Interviewer: The target is ribonuclease VapC from Actinomycetota: MIVVGASVLVPALVDDGGSGALARERLLASDVHVPALADVEVLSAVRRAVLAGRLPAQRGAEALEDWSELTVERYPHLPLLPRAWQLRESVSAYDAQYVALAELLGVPLVTADARLSRAPGLRCAVDLLS
The starting antibody Fv, numbered sequentially along each chain, is: VH: QVQLQESGPGLVKPSETLSLTCTVSGFDAKNKIVHWVRQAPGKGLEWLGVIFPISSTNYNTPFTSRLTISVDTSKNQFSLKLSSVTAADTAVYYCARWHFLKEYHWGQGTLVTVSS VL: EIVLTQSPDFQSVTPKEKVTITCRASQSVRFSLHWYQQKPDQSPKLLIKHASTLESGIPSRFSGSGSGTDFTLTINSLEAEDAATYYCQQNYGDPITFGQGTKLEIK

Co-folded model of the target and the binder:
Amino acid sequence: MIVVGASVLVPALVDDGGSGALARERLLASDVHVPALADVEVLSAVRRAVLAGRLPAQRGAEALEDWSELTVERYPHLPLLPRAWQLRESVSAYDAQYVALAELLGVPLVTADARLSRAPGLRCAVDLLS
Amino acid sequence: QVQLQESGPGLVKPSETLSLTCTVSGFDAKNKIVHWVRQAPGKGLEWLGVIFPISSTNYNTPFTSRLTISVDTSKNQFSLKLSSVTAADTAVYYCARWHFLKEYHWGQGTLVTVSS
Amino acid sequence: EIVLTQSPDFQSVTPKEKVTITCRASQSVRFSLHWYQQKPDQSPKLLIKHASTLESGIPSRFSGSGSGTDFTLTINSLEAEDAATYYCQQNYGDPITFGQGTKLEIK
Repeated sequence: MIVVGASVLVPALVDDGGSGALARERLLASDVHVPALADVEVLSAVRRAVLAGRLPAQRGAEALEDWSELTVERYPHLPLLPRAWQLRESVSAYDAQYVALAELLGVPLVTADARLSRAPGLRCAVDLLS
Repeated sequence: QVQLQESGPGLVKPSETLSLTCTVSGFDAKNKIVHWVRQAPGKGLEWLGVIFPISSTNYNTPFTSRLTISVDTSKNQFSLKLSSVTAADTAVYYCARWHFLKEYHWGQGTLVTVSS
Repeated sequence: EIVLTQSPDFQSVTPKEKVTITCRASQSVRFSLHWYQQKPDQSPKLLIKHASTLESGIPSRFSGSGSGTDFTLTINSLEAEDAATYYCQQNYGDPITFGQGTKLEIK
């Protein structure tokens, strides 16, 4: 059981290279838990990649379908706000939702963002995917 | 278990419209991505087009004026229509689901012969 | 349109030999190059996706390598059931395209 950040979810869905392969392997090996925000973060990242010319629109549509069919446990944000607020000087509000969820569930946060892995004051294990 | 099964008329006369269905099981056809591919006898594979969520489509350039791909969600079926056929349209026709994250699935294919 | 050119078109091979098939793309497809096996009267069967990732249920004697424009499918100890036609396919560009095929025959 793991909480997975968007920095892992997005490569798993769109990156045909080694980073994507590593992300997919990690994602498929465990039961995945995310704040509901993950849906919007995936959509936003895929949209940016398509508009920037880094991803064909057809591949973007396939990534979103794959995301919708992946078994993932989604959590509401409101119960996470008090802890996310405590983290306001360490991580972004978006990252704080993932951190607070991982702390609540007592599970690792898997991320590819090295800055998040170094953030002070976290109460969960952070598994940096490299 | 995901399965796709093509069905069609087998024989179509020149200038008529070829109509095929792809019946799917193991998933709901609504808002799903399905590709169509064909293979002329003794020849290679040719991508025809794809249907996306909300029934949007993208067709390979040679087929844009003749090809229609659609979905009937109540029957869990995808459909292909190719108008104004000639002998060059004789092929085995496949429907397929391709995934970045999951396994690929192809139908078994259905042969359509265009002959008088 | 991205043209995929396979080499060779045909190869007659002895069992247990190592076989190499190449696919060259007319422009970069990064790693979005996939390999299929097709036996007579059967649908294509995916072997390798994303240049090197072995599909579930495919024997480990199959491997893929390459990136960008140059790709290789390798069969490391050919078995009699590997007699088939092999296709590369890219989905990086629009339209999706296939190579012309490589037919392997067993001596």

Designer: Every structure and outcome here is computed, with no experimental confirmation.

Interviewer: How does H:S56E/H:W98F compare with the starting design in predicted affinity?

Designer: It outperforms the start and becomes the parent. Heavy-chain position 56, in CDR-H2, has no steady target contact before or after. In CDR-H3, H:W98 has none either, while H:F98 just grazes target E62. In the light chain, L:H50 and L:N91 now rest against target D16 and R59 respectively, while H:F100 loses its packing on target D15 and R24. Neither substitution can be credited alone.

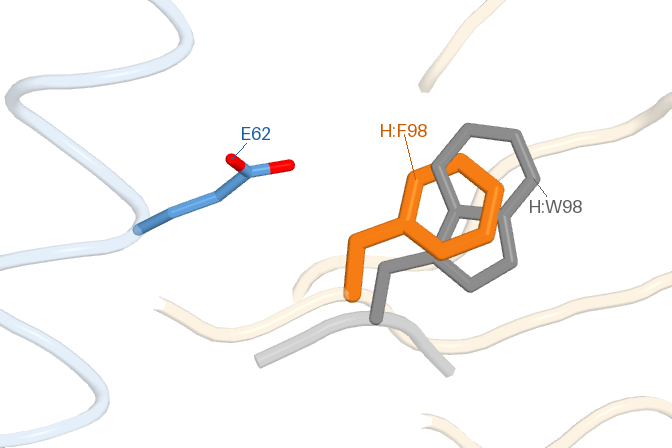
H:W98F is shown near target E62, with the old side chain gray, the new one orange and the target's residues blue. Here and below, any dashes link polar atoms that lie close in one sampled model; the discussion ignores those that don't recur across predictions.

Interviewer: Should L:F31Y go into the affinity-maturation round?

Designer: It is optional; predicted binding seems unaffected, and the parent stays. Either ring at this CDR-L1 position lies against target D16 and G17, with a backbone hydrogen bond to D16. The added hydroxyl finds no apparent partner.

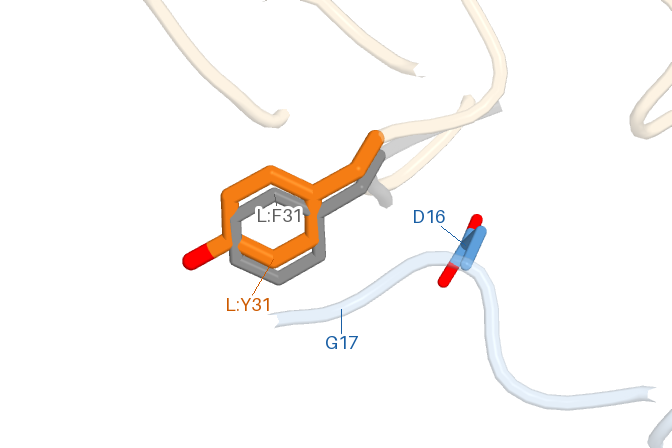
L:F31Y is shown with target D16 and G17.

Interviewer: True or false: H:K32Y/L:T53Y would outperform the parent in modelled binding.

Designer: False, it would underperform badly. H:K32 in CDR-H1 lies along target E65 and E69, which the tyrosine only skims. L:Y53 in CDR-L2 makes fuller contact with target A21, but the H:L101 backbone bond to target D66 and the H:K102 salt bridge to E69 disappear. Removing a positive charge beside two glutamates may hurt, though either substitution could be responsible.

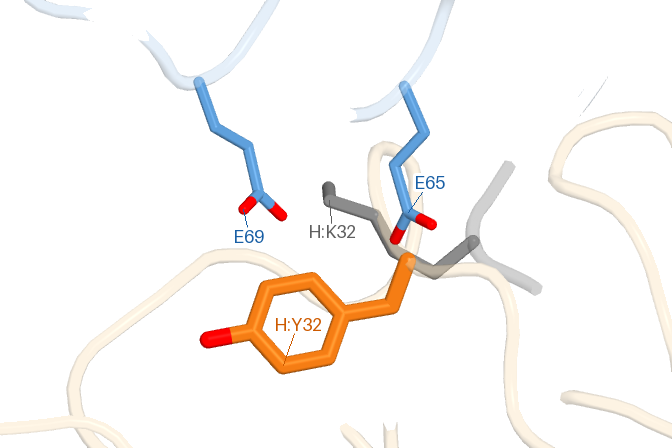
H:K32Y is shown with target E65 and E69.

Interviewer: Is predicted binding enhanced by H:K32R?

Designer: No, it is essentially unaltered, so the lysine stays. Arginine keeps the packing against target E65 and E69 and adds a salt bridge to E69, without evident benefit. Either long, positive side chain seems to suit this acidic patch.

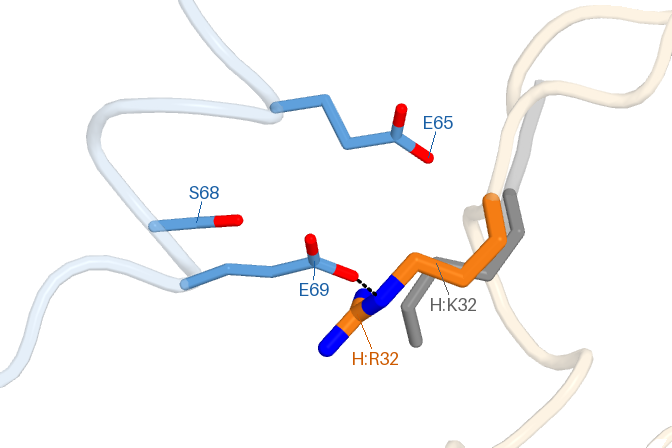
H:K32R is shown with target E65, S68 and E69.

Interviewer: How does H:F100L/L:R30G compare with the parent in computed affinity?

Designer: It falls short. In CDR-H3, leucine keeps the backbone hydrogen bond to target D66 but loses the phenylalanine's contacts with target L13, V14, L55 and R59. In CDR-L1, glycine gives up the arginine's packing and salt bridge with target D16, and the neighbouring L:F31 loses its backbone bond there. A looser hold on D16 is a plausible cause, but this trial cannot separate the two substitutions.

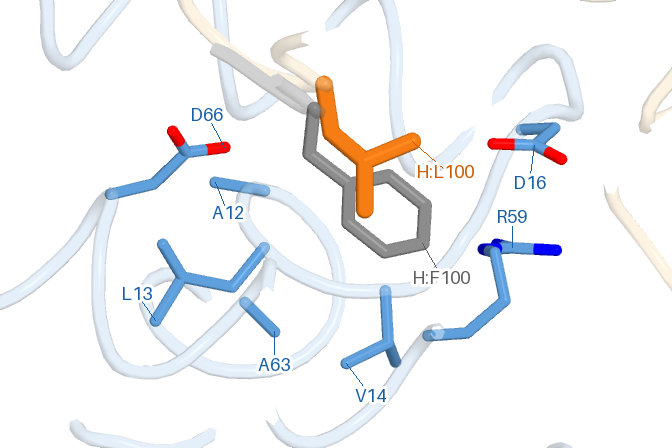
H:F100L is shown with target residues including L13, V14, R59 and D66.

Interviewer: Should H:F100Y be carried forward?

Designer: No; it seems to undermine predicted binding severely. The tyrosine keeps the backbone bond to target D66 and forms new hydrogen bonds with target D15, D16 and R24. Meanwhile, D16 loses its salt bridge with L:R30 and its backbone bond with L:F31. The hydroxyl may be competing with the light chain for that loop, so added hydrogen bonds need not be a net gain.

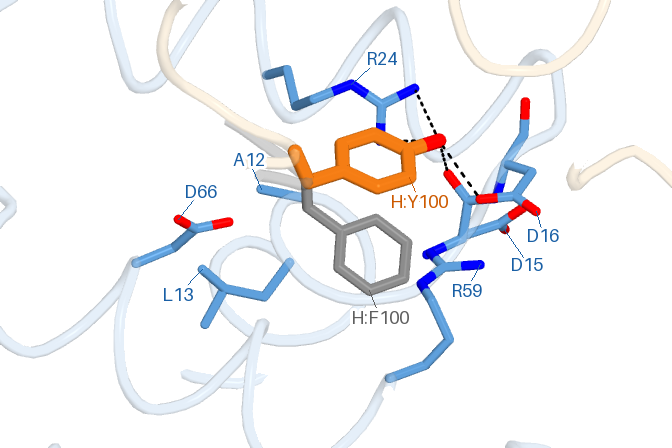
H:F100Y is shown with target residues including D15, D16, R24 and D66.

Interviewer: True or false: L:F31S is expected to bind better than the parent.

Designer: False, it is expected to underperform. Serine still touches target D16 but loses the backbone bond to it and the contact with target G17. The L:R30 salt bridge goes too. Since tyrosine is tolerated here, an aromatic ring may help seat CDR-L1 against this loop.

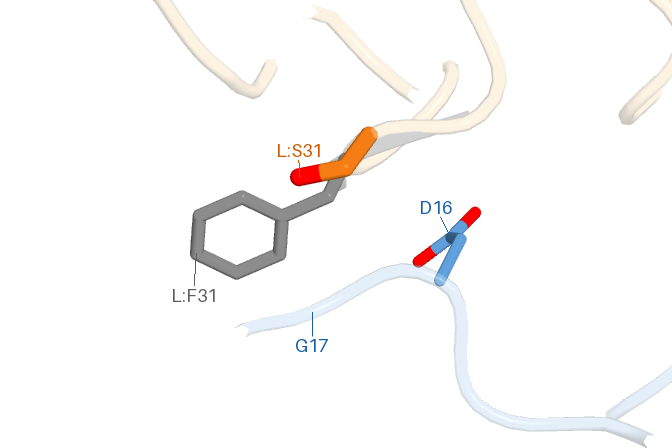
L:F31S is shown with target D16 and G17.

Interviewer: Is modelled binding enhanced by H:N58L/L:F31R?

Designer: No, it is diminished. H:N58 in CDR-H2 hydrogen-bonds to target Q58, whereas leucine has no polar side-chain group and only brushes it. L:R31 keeps both the backbone bond and the packing with target D16, but loses G17 and forms no salt bridge despite its charge. Either loss could contribute.

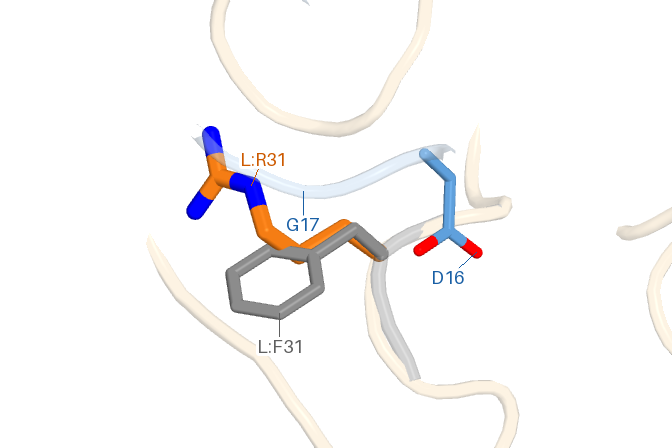
L:F31R is shown with target D16 and G17.

Interviewer: How does H:L101K compare with the parent in predicted affinity?

Designer: It falls far short. This CDR-H3 leucine nestles among target L13, R24, L28 and D66, with a backbone hydrogen bond to D66. The lysine variant cannot be placed reliably, so its contacts are unknown. My inference is that a charge is poorly tolerated beside two leucines and an arginine.

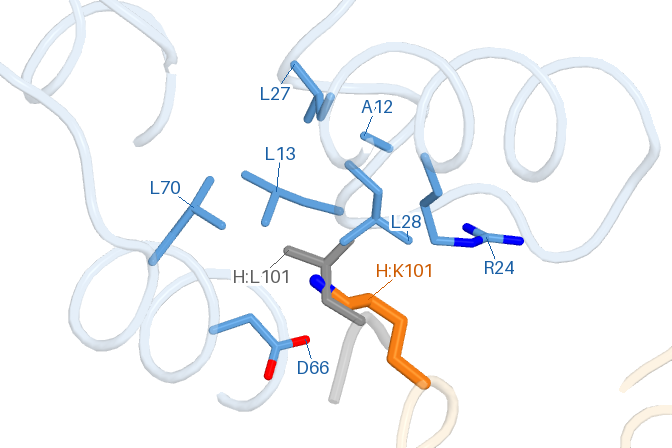
H:L101K is shown with target residues including L13, R24, L28 and D66.

Interviewer: Does L:S32M belong in the maturation round?

Designer: No; it is predicted to weaken binding greatly. This CDR-L1 serine hydrogen-bonds to target D16 and R59, and also makes a backbone bond to D16. Methionine lies against target D16, P56 and R59 but makes none of those bonds. Nonpolar bulk appears a poor replacement for a hydroxyl between two charged residues.

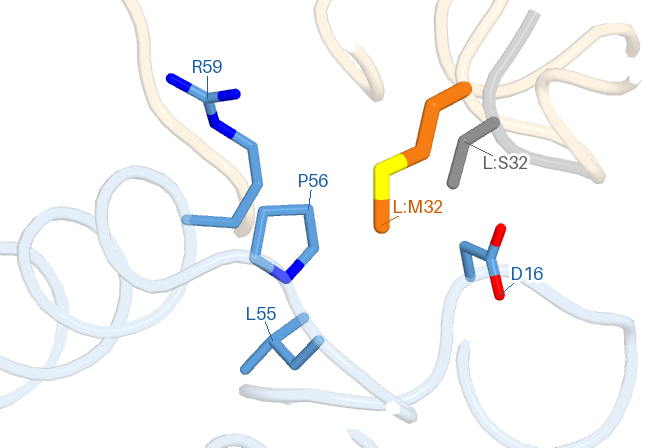
L:S32M is shown with target D16, L55, P56 and R59.

Interviewer: True or false: L:S32N would beat the parent in computed binding.

Designer: False, it would do far worse. Asparagine retains side-chain hydrogen bonds to target D16 and R59, but the backbone bond to D16 is lost, as is the bond from L:H50 to target R24. Methionine loses both of these too, which suggests that the site needs serine's small size as well as its polarity.

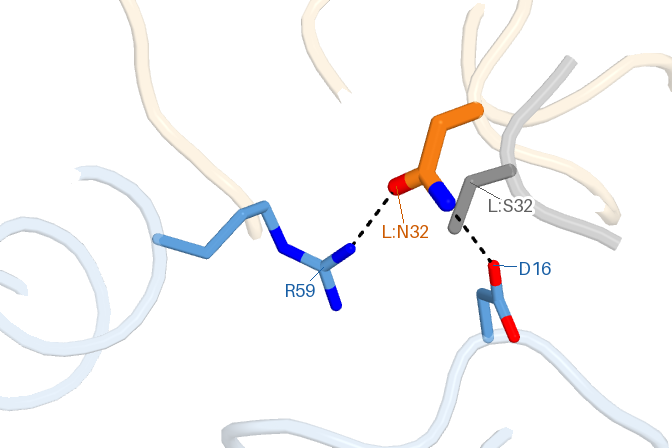
L:S32N is shown with target D16 and R59.

Interviewer: Is predicted binding enhanced by H:F100T?

Designer: Yes, it is enhanced, and this variant becomes the parent. Threonine keeps the backbone bond to target D66 and rests against target R24, giving up the ring's contacts with L13, V14, L55 and R59. The contacts alone do not explain the gain. Perhaps a small, branched residue fits these partly charged surroundings without intruding on D16 as tyrosine does.

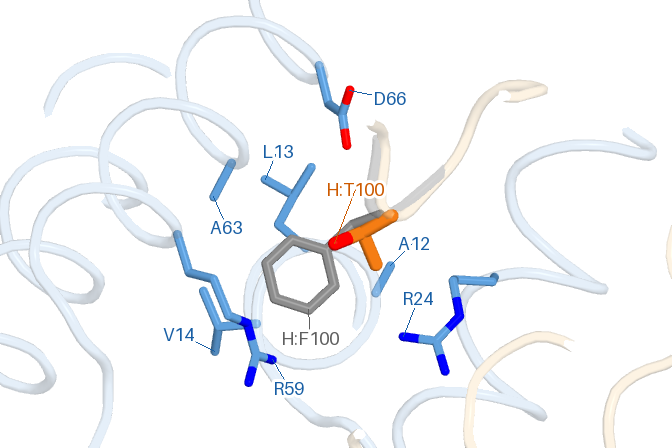
H:F100T is shown with target residues including L13, R24, R59 and D66.

Interviewer: How does H:K102F compare with that parent in expected affinity?

Designer: It outperforms it and becomes the parent in turn. The CDR-H3 lysine makes a salt bridge with target E69, while phenylalanine settles against target L28, D66, E69 and L70. Exposed salt bridges often contribute little because water competes for the charges, so covering the two leucines is plausibly worth more.

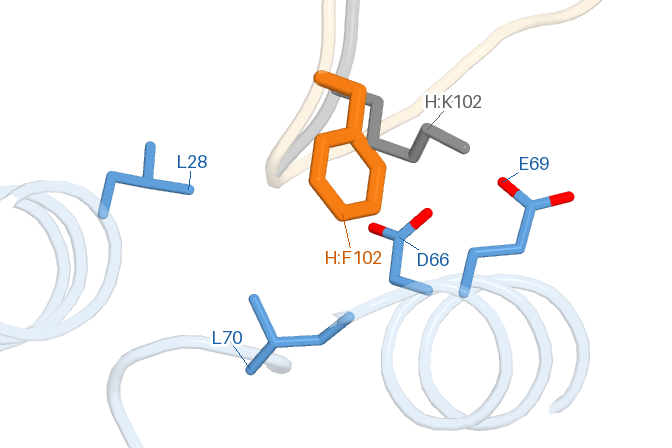
H:K102F is shown with target L28, D66, E69 and L70.

Interviewer: Should H:R97G/L:I96E go into the maturation round?

Designer: No; it seems to undermine modelled binding. Glycine in CDR-H3 removes the salt bridges from H:R97 to target E65 and E69. In CDR-L3, L:I96 only grazes target Q58; the glutamate hydrogen-bonds to it but brings a negative charge close to target E62. H:N58 also loses its own bond to Q58. Lost attraction and new repulsion may both matter.

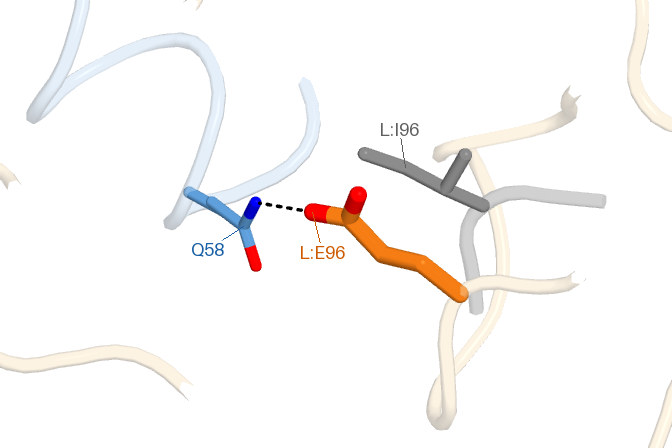
L:I96E is shown with target Q58.

Interviewer: Which design ranks best overall?

Designer: The one carrying H:S56E/H:W98F/H:F100T/H:K102F, with the light chain unchanged. It is predicted to bind far better than the start, with a confidently modelled interface. Its sequence is: VH: QVQLQESGPGLVKPSETLSLTCTVSGFDAKNKIVHWVRQAPGKGLEWLGVIFPISETNYNTPFTSRLTISVDTSKNQFSLKLSSVTAADTAVYYCARFHTLFEYHWGQGTLVTVSS VL: EIVLTQSPDFQSVTPKEKVTITCRASQSVRFSLHWYQQKPDQSPKLLIKHASTLESGIPSRFSGSGSGTDFTLTINSLEAEDAATYYCQQNYGDPITFGQGTKLEIK

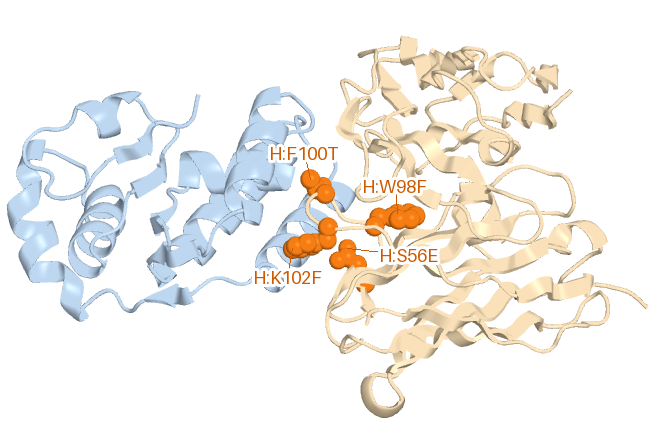
The whole final complex is shown with the target pale blue, the binder pale orange and the side chains that differ from the start as orange spheres.

Interviewer: What does this target want from a binder?

Designer: Along the target's acidic helix, the predictions favor positive side chains facing E65 and E69: lysine or arginine at H:32, and probably arginine at H:97, which is changed only in a pair. H:H99 and the backbone at H:100 and H:101 hold target D66, while H:I33, H:F52 and H:N58 cover the stretch from target Q58 to E65. Near target L28 and L70, they favor hydrophobic residues, leucine at H:101 and phenylalanine at H:102, with a compact threonine alongside at H:100.

Around target D16, they favor a small hydrogen-bonding serine at L:32, an aromatic ring at L:31 and probably the salt-bridging arginine at L:30. They argue against lysine at H:101, larger residues at L:32 and tyrosine at H:100, and more broadly against new contacts that cost the light chain its hold on D16.